# A helical minibinder against a polyhydroxyalkanoic acid system protein

The binder covers a chemically mixed surface on a polyhydroxyalkanoic acid system protein from Myxococcia. A target loop presents a methionine and an arginine, while neighboring helices display leucines, a proline, a second methionine and a tyrosine, along with several positively charged side chains.

Target sequence, possibly one domain of the protein: MATIEIRRSHAMPVEELRKKVDQISGSLEAKYAVHGRWQGDEMLLEGSGMTRGVKGRIKLEASTVLIELDLPLLLRPMKGQVEESIARKLDKVLAGG

Starting binder, 63 residues: PPANSPAGRRRRKARADRVKAEILAYLDKADRNGGKLSPEDMRELERYQREQFDYPDSLDLEQ

A model of the two together, with the target as the first chain:
Amino acid sequence: MATIEIRRSHAMPVEELRKKVDQISGSLEAKYAVHGRWQGDEMLLEGSGMTRGVKGRIKLEASTVLIELDLPLLLRPMKGQVEESIARKLDKVLAGG
Amino acid sequence: PPANSPAGRRRRKARADRVKAEILAYLDKADRNGGKLSPEDMRELERYQREQFDYPDSLDLEQ
């Protein structure tokens, strides 16, 4: 089971949302050493260095975005901050049309 | 103006590098102890992790 699950509705064209998620992936890599790779309509996330052990995915659907992260034991005390940060970034992306 | 100055950028990088080094040191310590840390070490690790995640996520950098 994922440590963090975030689900949001959206009305954005999936291709546009995909581009914005790609931009966020670059920011995640630079700031947190979390690397994203597309596999179809989902981006697989994997942490390294200071976030090693983090795994997750961002699944893009026609009207829904699902984000799941699995936090390693040593990062679980940060769950609330991580979840809040991700939700804020996602809400910003979905409001930006 | 500190966000744009070379000195401001250098100061932020130096702090970020120190915080990252502390996190990595605690993670390495955990690896030597079967993936575990004492409660005290866990608290220190959490403090550094909080600083790292809060500081780079600051909206001051996106103004």

The binder's first helix lies against target G49, M50 and R52. Its second runs across target L74, L75, P77 and M78 toward K89 and K92. All structures and binding outcomes here are computed, and none has been checked by experiment. Each design is made from, and compared with, the best one so far, called the template.

## 1. L27E/L45Q

L27E/L45Q is predicted to be severely damaging. In the template both leucines touch target L74, and binder L27 also meets target M50 and R52. The mutant cannot be placed reliably on the target. Polar groups probably suit this greasy patch poorly, although the two effects cannot be separated.

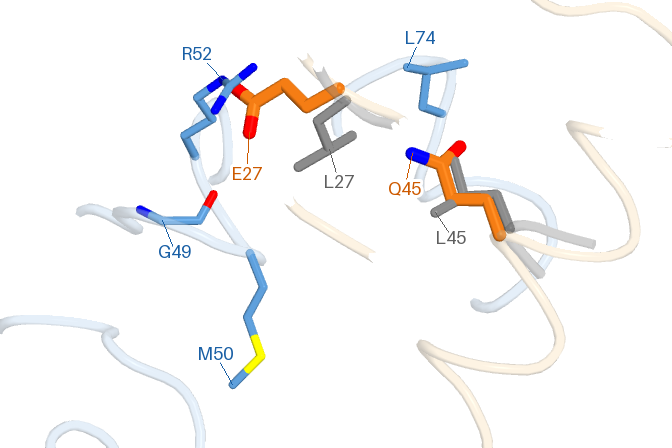
L27E/L45Q is overlaid on the template's pose, with old side chains gray, new ones orange, and target G49, M50, R52 and L74 blue. Dashes in these pictures mark polar contacts in a single prediction; the text goes by what most predictions agree on, which may be fewer bonds.

## 2. L24I/M42R/L61R

With L24I/M42R/L61R, predicted binding is improved, and this design becomes the template. Binder I24 keeps the leucine's contacts with target G49 and M50. Binder R42 only grazes target L74, where methionine had packed, and R61 gains a marginal contact with target S27. Binder F53 leaves target L75. These contacts do not readily explain the gain.

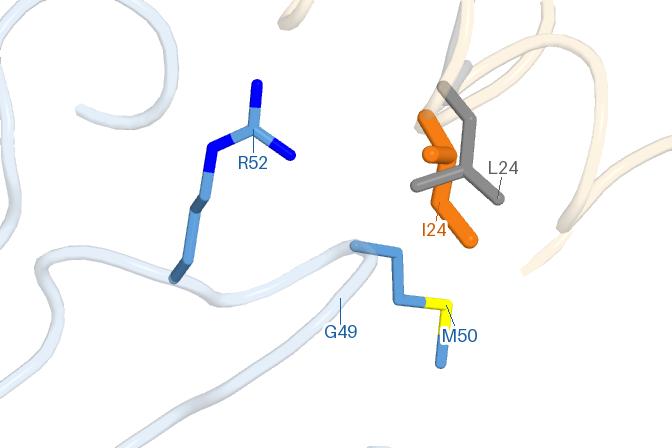
L24I appears beside target G49, M50 and R52.

## 3. F53Y

F53Y is inferior by the score and is dropped. The phenylalanine rests against target M78, Q81 and V82, whereas tyrosine keeps M78, loses the other two and meets target Y32. The added hydroxyl may be hard to accommodate, moving the ring into a less favorable position.

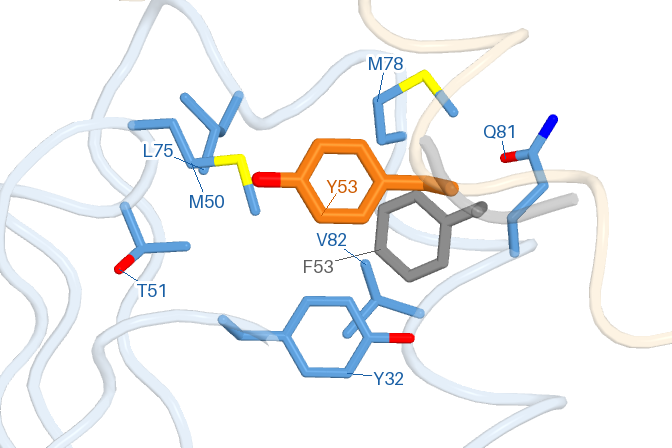
F53Y is shown among target Y32, L75, M78, Q81 and V82.

## 4. K20E/D54H

K20E/D54H is predicted to be advantageous, and both mutations are carried forward. Binder E20 lies against target M50 as the lysine did, and H54 brushes target Q81, where the template's aspartate has no stable partner.

Elsewhere, binder Q49 and F53 gain contact with target L75, and F53 with target T51. Binder L37 leaves target L74, and D57 loses salt bridges to target K31 and K89. The benefit may come from this repacking, but neither mutation can be credited alone.

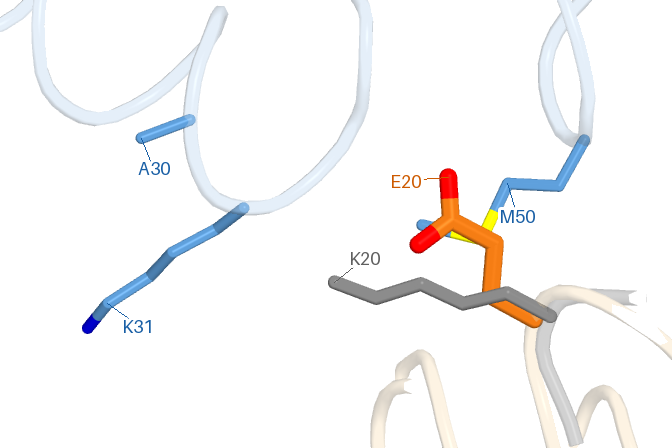
K20E is drawn with target A30, K31 and M50.

## 5. L27Q/E46W/Q49R

Predicted binding is greatly reduced by L27Q/E46W/Q49R. In the template, binder L27 spans target M50, R52 and L74, and E46 touches target P77. Binder Q49 hydrogen-bonds to the backbone of target L74 while lying against L75 and M78. No dependable bound arrangement emerges for the mutant. A polar residue at position 27 is again a suspect, though the other mutations may contribute.

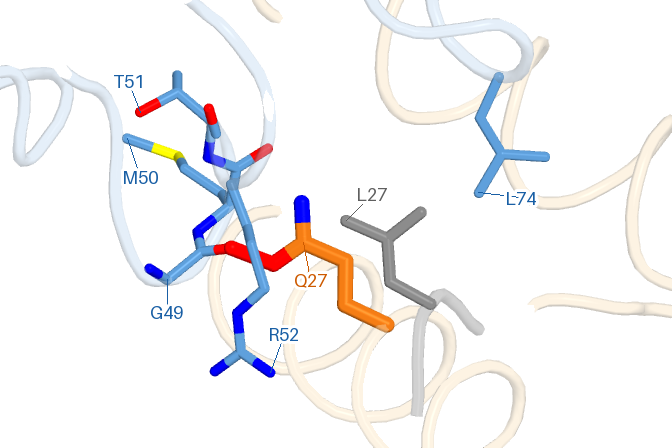
L27Q is shown near target M50, R52 and L74.

## 6. L45I

L45I is predicted to be damaging, so leucine stays. Both isomers touch target L74, but with isoleucine the binder shifts: its L37 reaches target L74, its Y55 leaves target S85, and its R61 moves away from target R88. Branching closer to the backbone appears to alter the fit, suggesting that shape matters here as well as hydrophobicity.

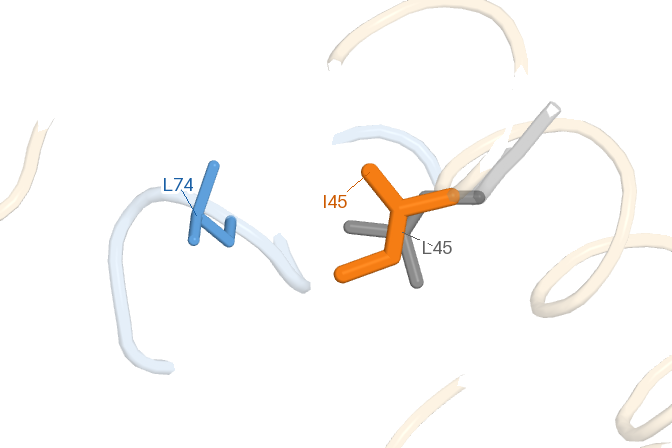
L45I appears next to target L74.

## 7. P56L

P56L is far superior by the score and gives the new template. Proline makes no lasting contact with the target, whereas leucine nestles against target K31 and Y32. Binder F53 trades target T51 and L75 for Q81 and V82, binder L37 regains target L74, and binder Y55 leaves target S85.

An aromatic ring and the hydrocarbon stem of a lysine are natural partners for leucine. Removing proline also restores a backbone NH in the second helix, so both packing and helix geometry may contribute.

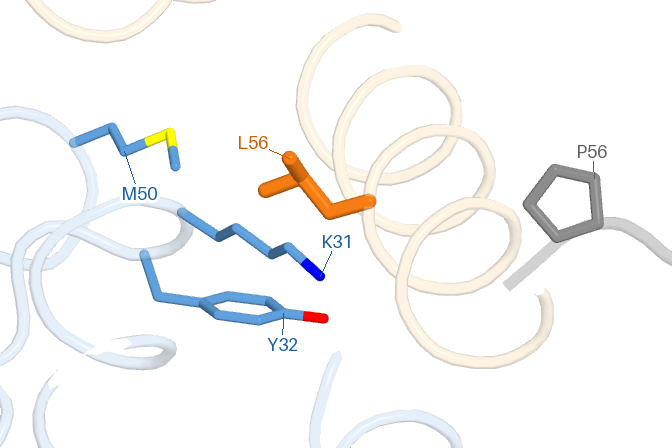
P56L is shown with target K31, Y32 and M50, the earlier binder overlaid on the new pose.

## 8. I23S/D60E

I23S/D60E reduces predicted binding and is not kept. Binder I23 packs against target M50, which the small serine scarcely reaches. At binder position 60, glutamate retains the hydrogen bond to target Y32 and the salt bridge to K89, but pairs with target R88 in place of K31. Binder F53 and D57 also lose their contacts with target S85. Either thinner packing or the rearranged polar network could be responsible.

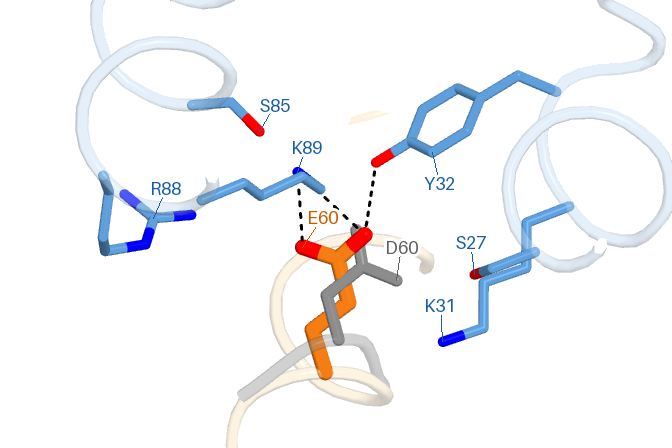
D60E is drawn among target K31, Y32, S85, R88 and K89.

## 9. E46W

E46W is predicted to be tolerated, and the template stands. Tryptophan touches target P77 just as glutamate does, and its large ring finds no additional partner. This neutrality suggests that the loss in design 5 owes more to L27Q or Q49R, although the template has since changed.

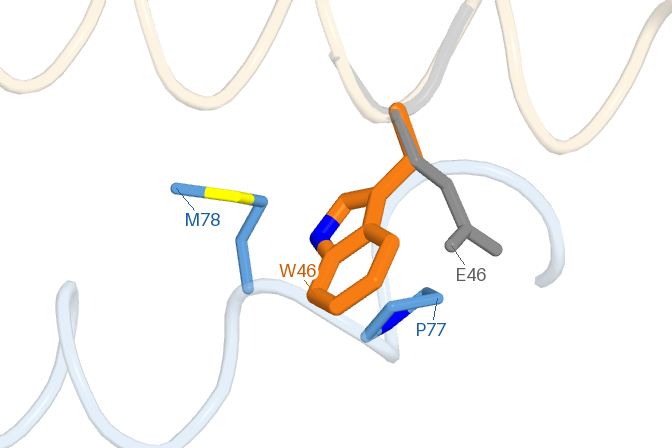
E46W appears beside target P77 and M78.

## 10. L27F/E46L

Predicted binding is essentially unchanged by L27F/E46L, which is not adopted. Binder F27 keeps target M50, R52 and L74 and adds L75, but lacks the backbone hydrogen bond to R52. Binder L46 reaches target M78 as well as P77, while binder R42 leaves target L74. There seems to be room for an aromatic ring at position 27, though the added contacts bring no net gain.

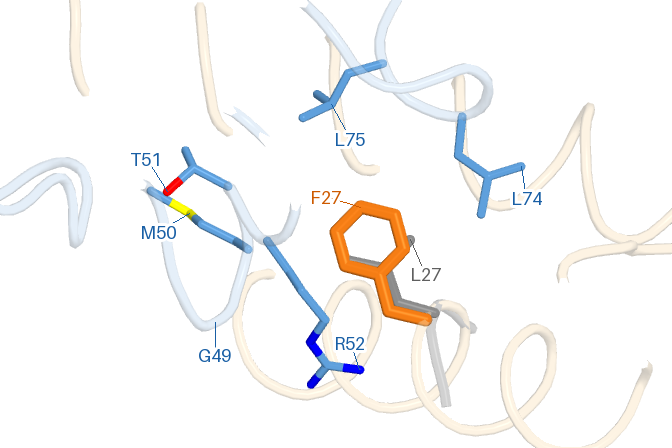
L27F is shown with target M50, R52, L74 and L75.

## 11. L27I/R50M

L27I/R50M is about level with the template by the score and does not replace it. Binder I27 still lies against target M50 and R52, without the backbone hydrogen bond, but binder positions 27, 37 and 42 all lose target L74. The binder's new methionine keeps the arginine's contact with target M78 and adds Q81. The losses may be minor, or the two mutations may offset each other.

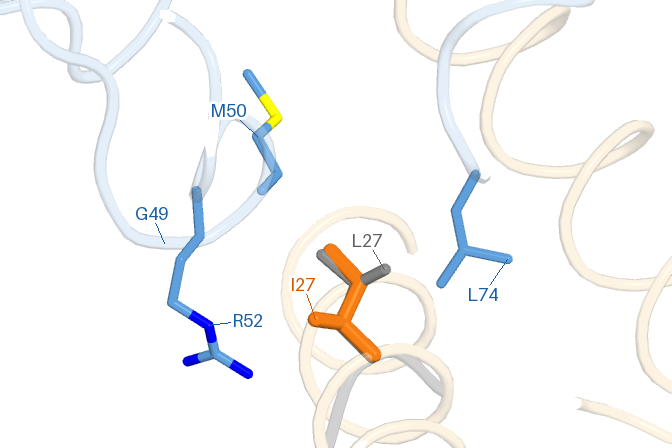
L27I is drawn beside target G49, M50, R52 and L74.

## 12. D28N

D28N leaves predicted binding about the same, and the template keeps its aspartate. The salt bridge from the first helix to target R52 becomes a hydrogen bond. A neutral acceptor apparently suffices, perhaps because binder D31 offers the same arginine another negative charge.

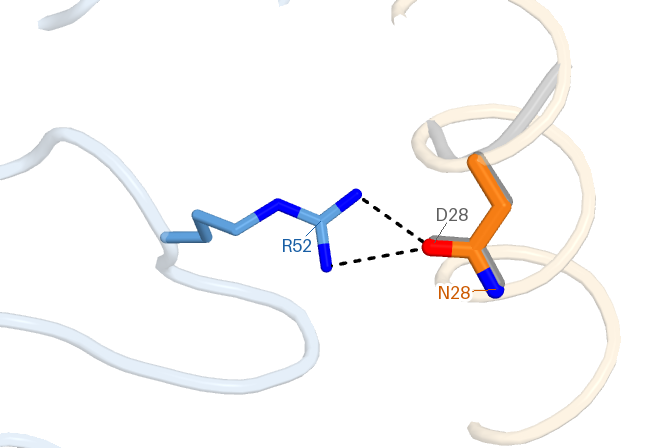
D28N appears with target R52.

## 13. A30K/D60S/R61S

A30K/D60S/R61S is far inferior by the score. Binder D60 forms salt bridges with target K31 and K89 and a hydrogen bond with Y32, whereas serine manages only a hydrogen bond to K31. Binder S61 gives up the arginine's contact with target R88, which also removes a close pairing of like charges.

Binder position 30 hardly reaches target L74 with either side chain, yet binder L27 and L37 both lose that residue, and L27 loses its backbone hydrogen bond to target R52. Dismantling the D60 network is a plausible cause, but the disturbance extends to both ends of the interface.

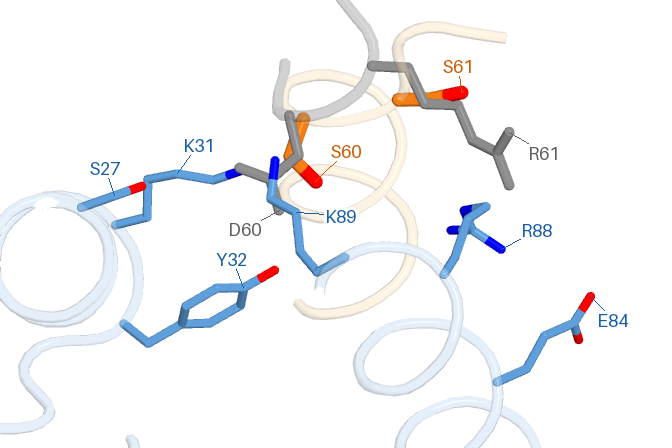
D60S/R61S is shown among target K31, Y32, R88 and K89.

## 14. L56E/D60E

L56E/D60E is predicted to be damaging and is set aside. Binder E56 still meets target K31 and Y32, but brings a charge where leucine was nonpolar. Binder E60 keeps the salt bridges to target K31 and K89 while losing the hydrogen bond to Y32, and binder D57 loses its links to target S85 and K89. Both designs containing D60E fare worse, hinting that side-chain length matters, but neither isolates it.

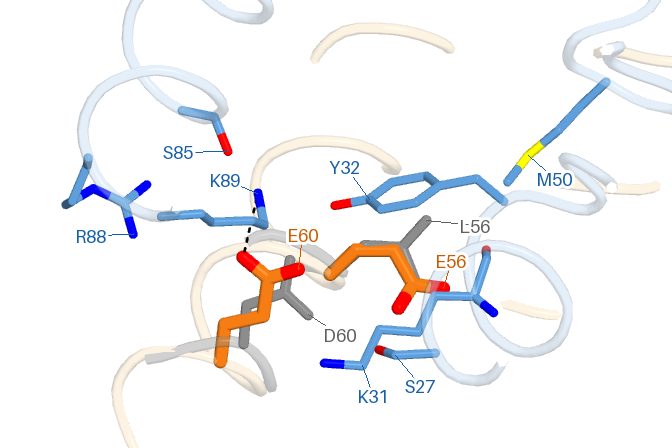
L56E/D60E is drawn with target K31, Y32, S85 and K89.

## 15. L45F/Q52A/L56N

With L45F/Q52A/L56N, predicted binding is reduced. Binder F45 stays on target L74, but binder L27 and R42 lose it, possibly displaced by the ring. Alanine at binder position 52 retains little of the glutamine's contact with target M50. Binder N56 keeps target K31 and Y32 and adds a hydrogen bond to the K31 backbone, which apparently does not compensate for the packing lost elsewhere.

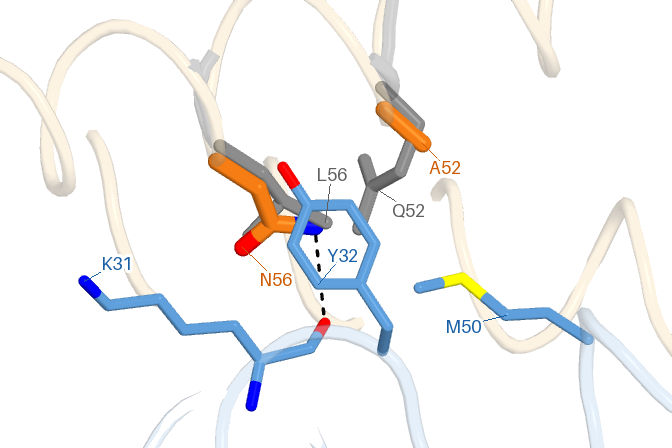
Q52A/L56N appears beside target K31, Y32 and M50.

## 16. L27D

L27D sharply reduces predicted binding. Aspartate preserves the backbone hydrogen bond to target R52 but loses the leucine's packing against target M50, R52 and L74. The tolerated designs with phenylalanine or isoleucine do the reverse, losing the bond while keeping most or all of the packing. Nonpolar contact therefore seems to be this position's main contribution.

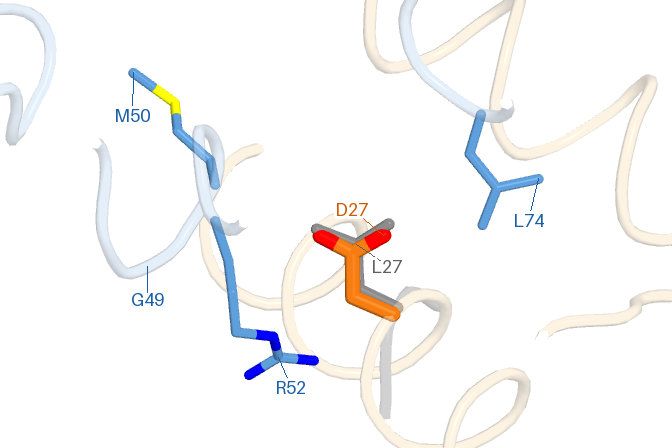
L27D is shown with target G49, M50, R52 and L74.

## 17. L45K/D57N

L45K/D57N is predicted to be highly damaging, and no trustworthy placement is found. In the template, binder L45 rests on target L74, while binder D57 hydrogen-bonds to target S85 and forms salt bridges with R88 and K89. The mutant adds a charge at a nonpolar contact and removes one from a charged contact, and either could explain the result.

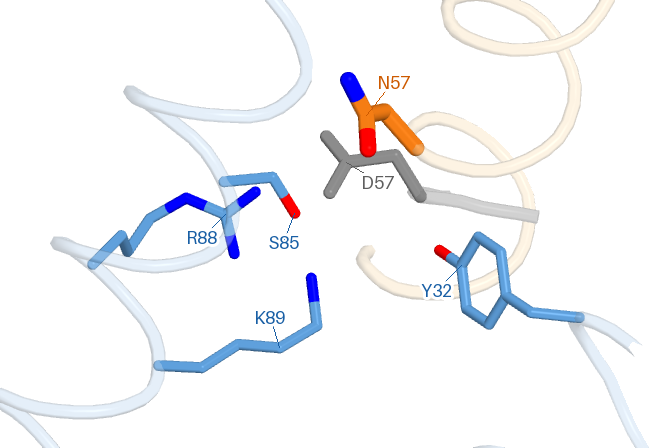
D57N is overlaid on the template's pose near target Y32, S85, R88 and K89.

## The final design and what the target wants

Design 7 is the best overall. It carries K20E/L24I/M42R/D54H/P56L/L61R, is far superior to the start by the score, and has a confidently modeled interface.

Final sequence: PPANSPAGRRRRKARADRVEAEIIAYLDKADRNGGKLSPEDRRELERYQREQFHYLDSLDREQ

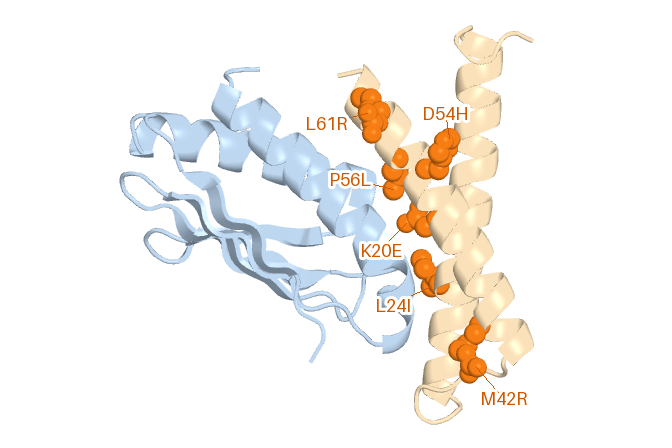
The whole final complex shows the target in pale blue, the binder in pale orange, and side chains that differ from the start as orange spheres.

The predictions favor nonpolar cover for target M50 and L74, supplied by binder I23, I24, L27 and L45. Position 27 appears to accept several hydrophobic shapes, while position 45 prefers leucine to isoleucine. Further along the second helix, they favor phenylalanine at 53 against target M78 and V82, and leucine at 56 against target K31 and Y32, the one gain traced to a single mutation.

Binder aspartates at 57 and 60 complement target K31, R88 and K89, though the evidence for them comes from combined mutations. Binder position 46 is permissive, and position 28 accepts a neutral amide. The predictions argue against polar or charged residues at 27 and 45, tyrosine at 53, proline at 56, and changes that weaken the acidic network near the binder's C-terminus.